User: How does this starting nanobody sit on its target, an acylphosphatase from Bacillota?

Target: MITLQLNVYGFVQGVGFRFFTQRLADSYGDLTGFVKNEMDGSVTIEVRGPKQSVMKFVEDVKRSPAPSGHVDRVSITEIVDEKSYNGFKVIGY

Nanobody: EVQLVESGGGLVQPGGSLRLSCAASGFTVSTYFMAWFRQAPGKEREGVSGIFSGDGSTYYADSVKGRFTISSDNAKNTVYLQMNSLRPEDTAVYYCARVGEVSLNSGGRAYVDYWGKGTLVTVSS

Predicted complex (target, then binder):
Amino acid sequence: MITLQLNVYGFVQGVGFRFFTQRLADSYGDLTGFVKNEMDGSVTIEVRGPKQSVMKFVEDVKRSPAPSGHVDRVSITEIVDEKSYNGFKVIGY
Amino acid sequence: EVQLVESGGGLVQPGGSLRLSCAASGFTVSTYFMAWFRQAPGKEREGVSGIFSGDGSTYYADSVKGRFTISSDNAKNTVYLQMNSLRPEDTAVYYCARVGEVSLNSGGRAYVDYWGKGTLVTVSS
């Protein structure tokens, strides 16, 4: 089990990015965390699960789960502290 | 056959209101992410609002938050966009869209499956 924070930059606060990020995460069956718009136009994701699932999810996010917009850059930080989440949530800003 | 038919566009003064309708046939709206997009002259088509009425979630572009409200009437298989406090920059052709599901086998990206033909909204004094 690993936990990553992703800071996602690009044209990523369009309609659907957070919704389809959640649907993508749920499709793995073993991921928890959240997706949140930030005031600077970026998106923050925290994702926890088996390393293989988490790393594949990161690659999918880089290609953008939504039908419009694009991802220019993703900054990744491992969260080493013990954290737990209830499912994978969309958080409004 | 899937069809999306928009209506409710027109000419309105700044500060006015319009309600757009998207009547869907050939599928059940509550099982898909439904969205409104708009395209102003010379600009790329942009997302305006989205709804997944299966769980009731709604999404808005920052430029329309607080002014536009998306809703659905699942009994009529219809999605609405209530547009209040309209501004000249809201002038565009508005399109209803059905967005397909995201799949692990398709690289994890959703796409618009079907577009409506659009309805013109003009905000001018």

Reply: Every structure and binding effect here comes from a computer model, not from measurement. Numbering is sequential along each chain, not an antibody scheme.

The binder's Phe33 (CDR1), Phe52 and Tyr59 (CDR2) gather around the target's helical Phe19. In CDR3, Val99, Val102 and Ala110 cover the target's Phe20, Glu101 forms a salt bridge with its Arg23, and Leu104 meets its Tyr28. The binder's Arg109 and Ala110 hydrogen-bond to the target's backbone between Arg63 and Pro67.

User: What happens with glycine 107 to arginine and glycine 108 to glutamine in CDR3?

Reply: Predicted affinity is lower, so the start remains the reference, the best design so far. Both glycines graze the target near Asp60. Side chains might crowd the loop, but the variant has no reliable pose to show this.

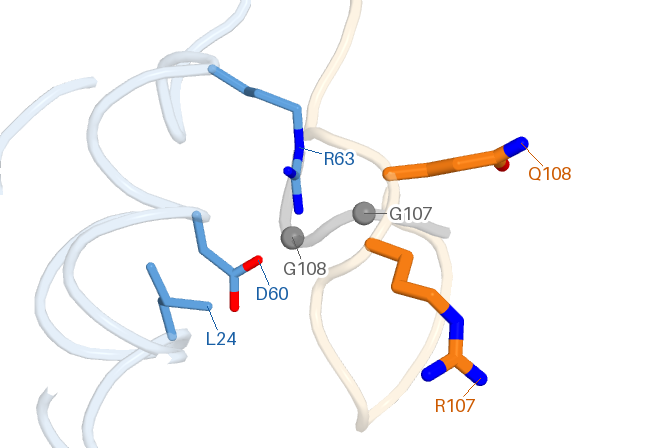
Glycine 107 to arginine and glycine 108 to glutamine near the target's Leu24, Asp60 and Arg63, with old side chains gray, new ones orange and target residues blue. Here and below, any dashes link polar atoms that lie close in one sampled model; the description keeps to bonds found in a majority of the models.

User: And phenylalanine 33 to valine with leucine 104 to phenylalanine?

Reply: A large predicted loss. The Phe33 ring spans the target's Val15, Gly16, Phe19 and Phe20, a patch valine is probably too small to cover. With the Tyr28 contact also changed and the binder's placement uncertain, neither swap can be singled out.

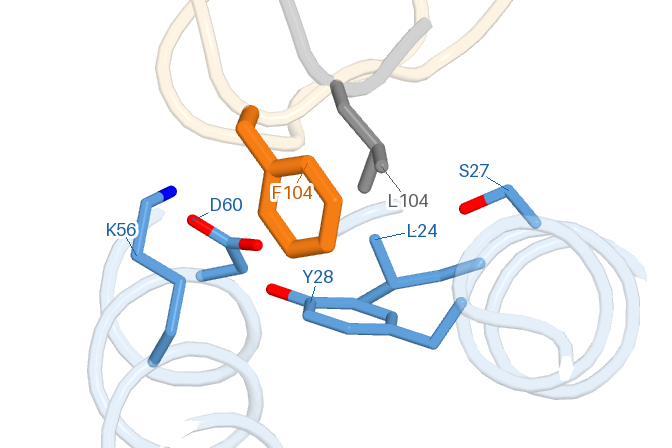
Leucine 104 to phenylalanine near the target's Leu24, Tyr28 and Asp60.

User: What about phenylalanine 33 to glutamate with tyrosine 59 to histidine?

Reply: This variant is predicted to bind far more weakly. Both original rings touch the target's Phe19. The new geometry is unresolved, but burying a charge on that nonpolar patch is likely costly, and histidine offers less surface than tyrosine.

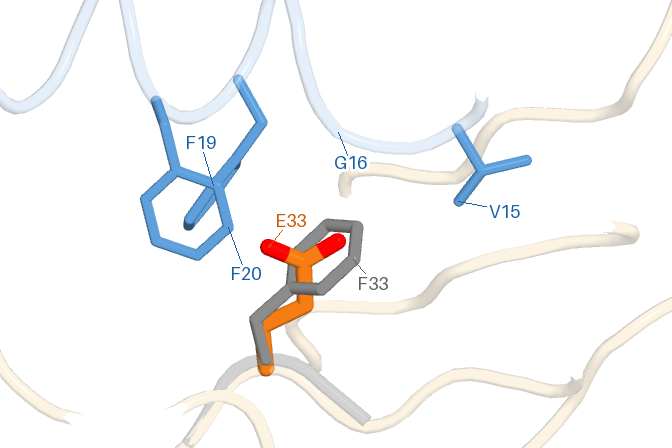
Phenylalanine 33 to glutamate, overlaid on the earlier pose, beside the target's Val15, Phe19 and Phe20.

User: Valine 102 to isoleucine and arginine 109 to alanine, both in CDR3?

Reply: Predicted affinity is much lower, with no dependable pose. Alanine cannot replace arginine's side-chain hydrogen bonds to the target's backbone. Isoleucine might also overfill valine's place against the target's Phe20, Arg23 and Leu24.

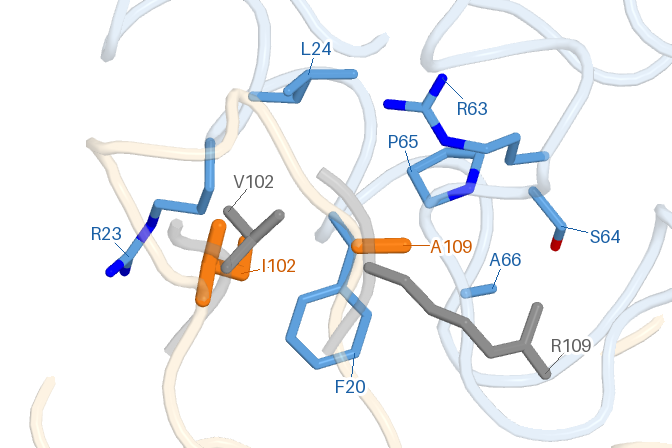
Arginine 109 to alanine and valine 102 to isoleucine near the target's Phe20, Leu24 and Arg63 to Ala66.

User: How does glycine 100 to tyrosine with leucine 104 to proline fare?

Reply: The predicted loss is large. Gly100 only brushes the target's Phe20, while Leu104 rests on its Tyr28. A bulky ring or a rigid proline could reshape CDR3, though the model gives no trustworthy arrangement.

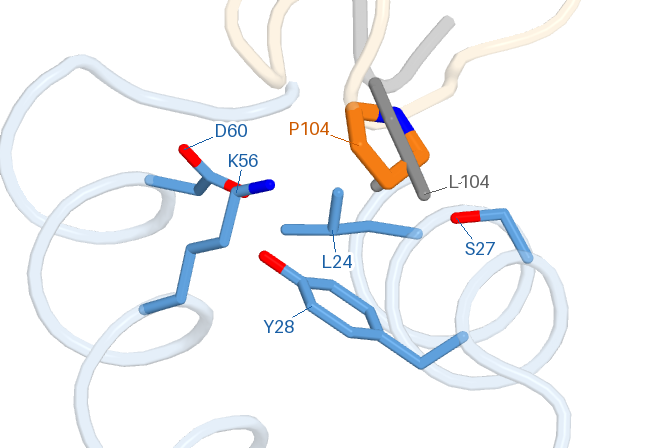
Leucine 104 to proline near the target's Leu24, Ser27 and Tyr28.

User: And valine 102 to tyrosine with valine 112 to glutamine?

Reply: It is predicted to bind much more weakly and cannot be placed reliably. Tyrosine may be too big for the spot by the target's Phe20 and Leu24, and glutamine makes a nonpolar contact with its Pro67 polar.

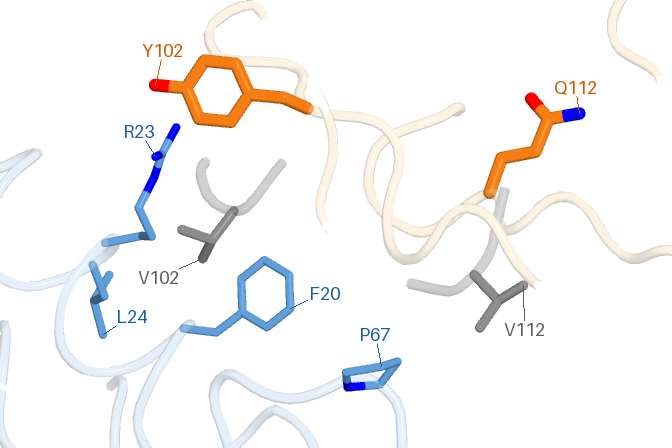
Valine 102 to tyrosine and valine 112 to glutamine, overlaid on the earlier pose, by the target's Phe20, Leu24 and Pro67.

User: What about glutamate 101 to aspartate with leucine 104 to glutamate?

Reply: Predicted affinity is higher, and this variant becomes the reference. The shorter Asp101 keeps the salt bridge to the target's Arg23 and now also nestles against it, which may help. Glu104 makes no lasting contact, so leucine's contact with the target's Tyr28 appears dispensable. The binder's Arg109 loses its hydrogen bond to the target's Ser64. Neither swap can be credited alone.

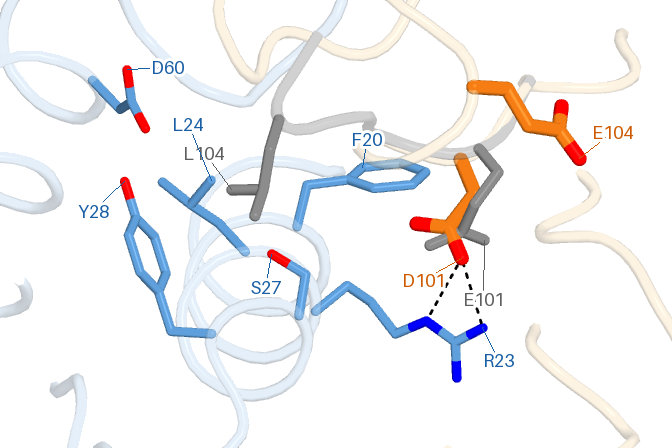
Glutamate 101 to aspartate and leucine 104 to glutamate near the target's Arg23 and Tyr28.

User: Glycine 108 to arginine with tyrosine 111 to arginine?

Reply: A predicted gain, so both CDR3 swaps join the reference. Where glycine skimmed the target's Leu24 and Pro65, Arg108 lies against Leu24, Tyr28 and Asp60 and hydrogen-bonds to Ser27. Its long stem and polar tip suit this mixed surface. Arg111, like the tyrosine, only grazes the target's Pro67, so the contacts point to position 108 without isolating it.

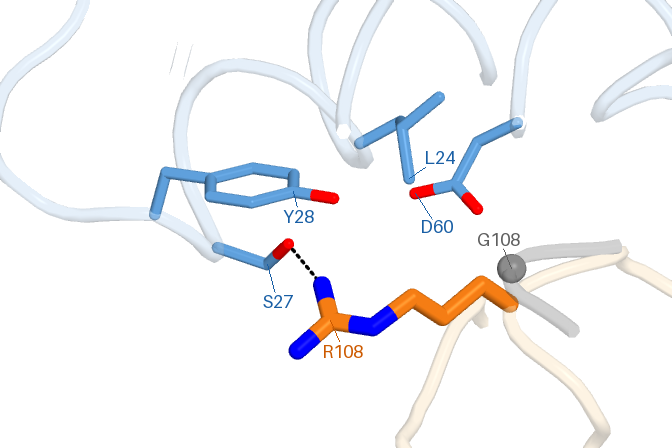
Glycine 108 to arginine beside the target's Leu24, Ser27, Tyr28 and Asp60.

User: What do phenylalanine 33 to tyrosine and phenylalanine 52 to leucine do?

Reply: They bring a large predicted loss. Leu52 still touches the target's Phe19, and Tyr33 keeps Phe19 and Phe20 but loses Val15 and Gly16, perhaps because its hydroxyl fits poorly. Contacts shift elsewhere too: the binder's Phe37 reaches the target's Ser68, while its Tyr59 leaves the target's Arg18 and its Arg109 loses the bond to Ala66.

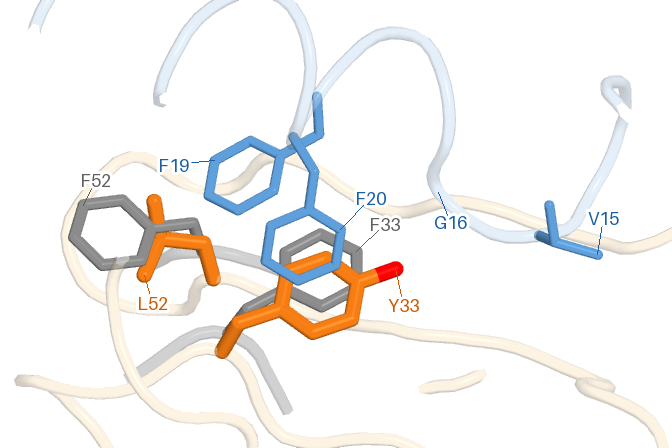
Phenylalanine 33 to tyrosine and phenylalanine 52 to leucine by the target's Val15, Gly16, Phe19 and Phe20.

User: And valine 102 to phenylalanine with arginine 108 to phenylalanine?

Reply: Predicted affinity is far lower. Phe102 touches the same target residues as valine, but neighboring Asp101 no longer nestles against the target's Arg23. Phe108 meets the target's Asp60 and Arg63, giving up Leu24, Tyr28 and the Ser27 hydrogen bond, which its ring cannot make.

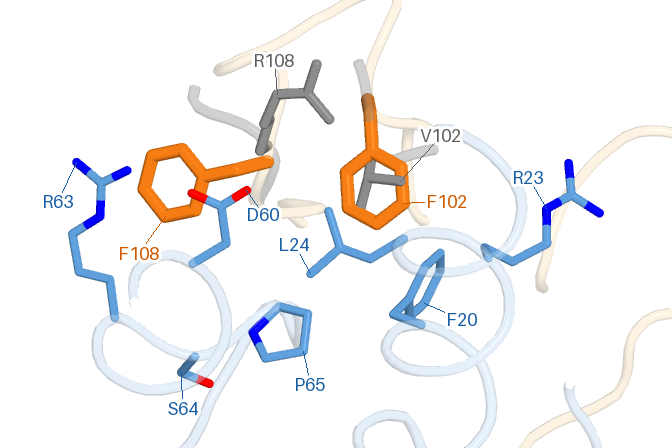
Arginine 108 to phenylalanine and valine 102 to phenylalanine near the target's Phe20, Leu24, Asp60 and Arg63.

User: In CDR2, phenylalanine 52 to serine with tyrosine 59 to arginine?

Reply: The variant is predicted to bind far more weakly, and its position is unclear. Both rings on the target's Phe19 are replaced, and the new arginine could be repelled by the target's Arg18.

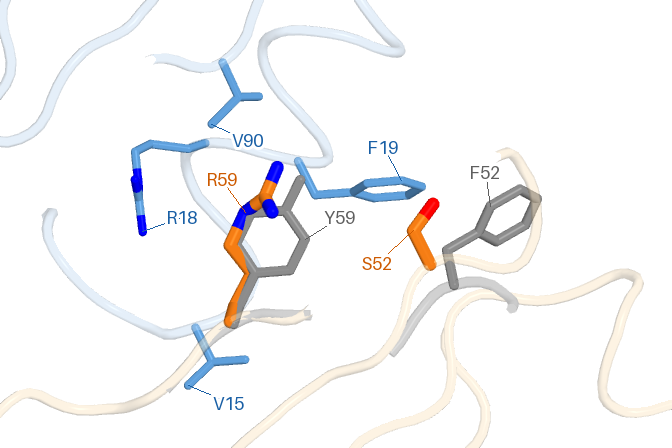
Tyrosine 59 to arginine and phenylalanine 52 to serine, overlaid on the earlier pose, near the target's Arg18 and Phe19.

User: How about glycine 50 to leucine with arginine 109 to lysine?

Reply: The result is a large predicted loss, without a settled pose. CDR2's Gly50 just reaches the target's Val15 and may leave no room for leucine. Arg109 now leans on the target's Pro65 and bonds to the Ala66 backbone; lysine keeps the charge but lacks the flat, branched tip.

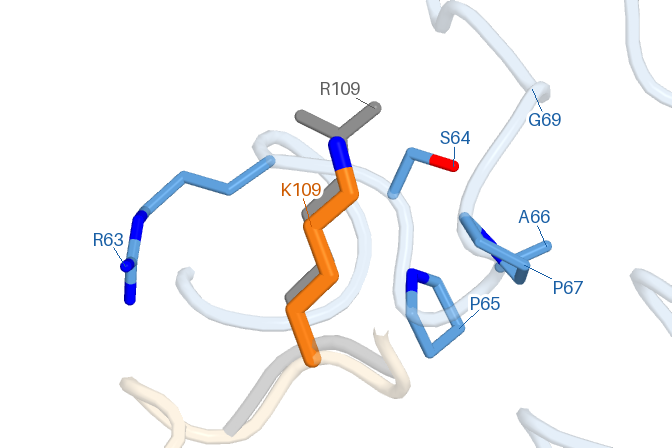
Arginine 109 to lysine beside the target's Pro65, Ala66 and Pro67.

User: Tyrosine 59 to asparagine, with aspartate 101 to glutamate?

Reply: Predicted affinity is much lower, and no convincing pose emerges. Glutamate already paired with the target's Arg23 in the starting design, so the likelier cause is losing tyrosine's broad contact with its Arg18 and Phe19.

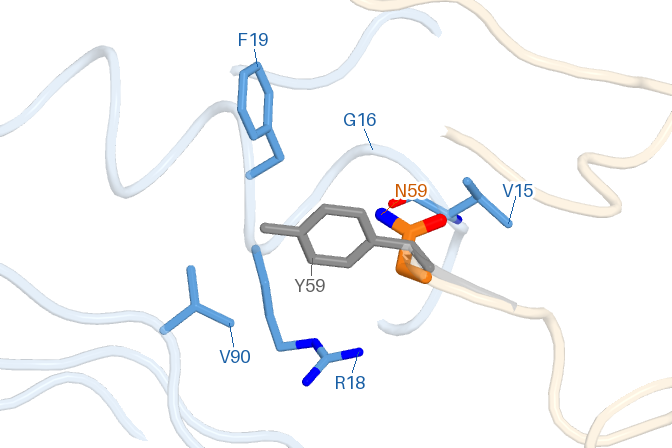
Tyrosine 59 to asparagine, overlaid on the earlier pose, by the target's Arg18 and Phe19.

User: And glycine 100 to aspartate with aspartate 101 to leucine?

Reply: This pair is predicted to bind much more weakly. Leucine cannot form the salt bridge to the target's Arg23, and the acid moves to a position beside its nonpolar Phe20. Either could matter, as the new arrangement is uncertain.

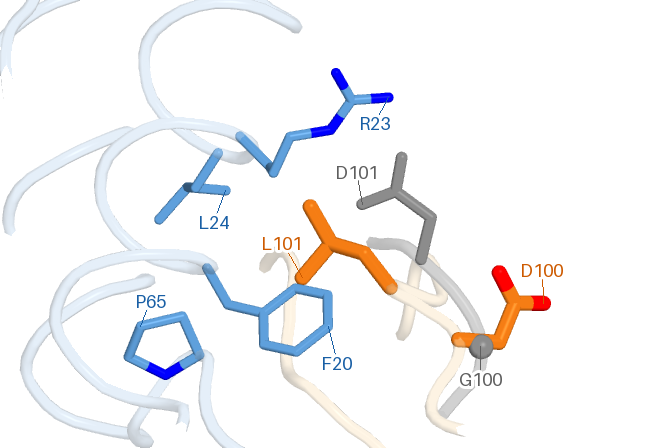
Aspartate 101 to leucine and glycine 100 to aspartate, overlaid on the earlier pose, near the target's Phe20 and Arg23.

User: What about tyrosine 59 to arginine with arginine 108 to glutamine?

Reply: The predicted loss is large, with no reliable placement. A positive charge replaces the ring beside the target's Arg18, and glutamine is probably too short to span its Leu24, Ser27, Tyr28 and Asp60.

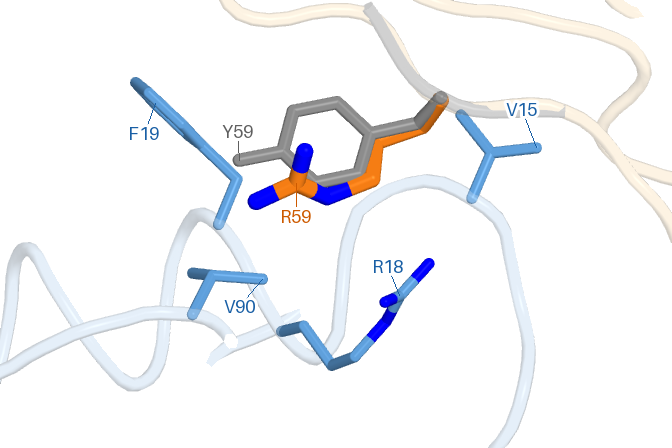
Tyrosine 59 to arginine, overlaid on the earlier pose, near the target's Val15, Arg18 and Phe19.

User: Aspartate 55 to glutamate with glycine 100 to leucine?

Reply: Predicted affinity is far lower, and the pose is undefined. CDR2's Asp55 and CDR3's Gly100 only skim the target's Phe19 and Phe20, respectively, so contacts explain little. Every replacement of Gly100 accompanies a large predicted loss, suggesting the loop needs its smallness or flexibility.

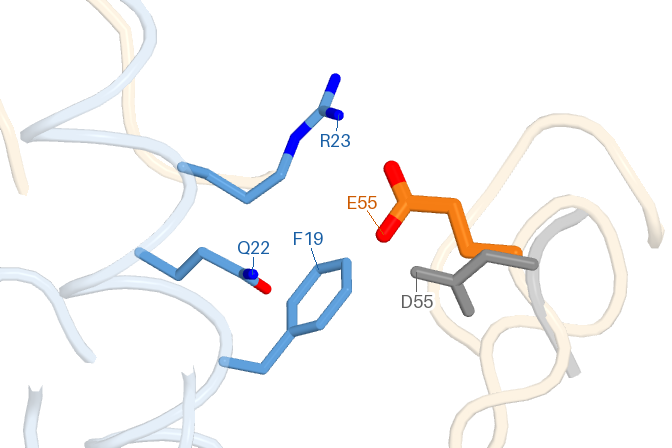
Aspartate 55 to glutamate, overlaid on the earlier pose, near the target's Phe19, Gln22 and Arg23.

User: Which design comes out best, and what does this target want?

Reply: The reference carrying Asp101, Glu104, Arg108 and Arg111 is predicted to bind far more tightly than the start, with moderate confidence in its interface.

Its sequence: EVQLVESGGGLVQPGGSLRLSCAASGFTVSTYFMAWFRQAPGKEREGVSGIFSGDGSTYYADSVKGRFTISSDNAKNTVYLQMNSLRPEDTAVYYCARVGDVSENSGRRARVDYWGKGTLVTVSS

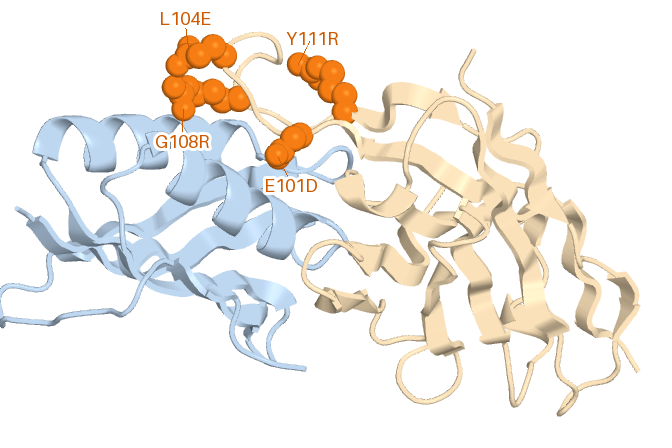
The final complex, with the target pale blue, the binder pale orange and side chains changed from the start as orange spheres.

The predictions favor a nonpolar cover over the target's Phe19 and Phe20: aromatic Phe33, Phe52 and Tyr59, with compact Val99, Val102 and Ala110. Around it, they favor an acid at binder position 101 for the target's Arg23, arginine at 108 for its Leu24, Ser27, Tyr28 and Asp60, and arginine at 109 for the backbone of its Ala66 loop. The framework's Asp62 and Lys65 also meet the target's Tyr93.

They argue against replacing those rings, enlarging Val102, adding a side chain at Gly100 or putting positive charge beside the target's Arg18. Because every swap comes paired with another, these preferences remain inferences.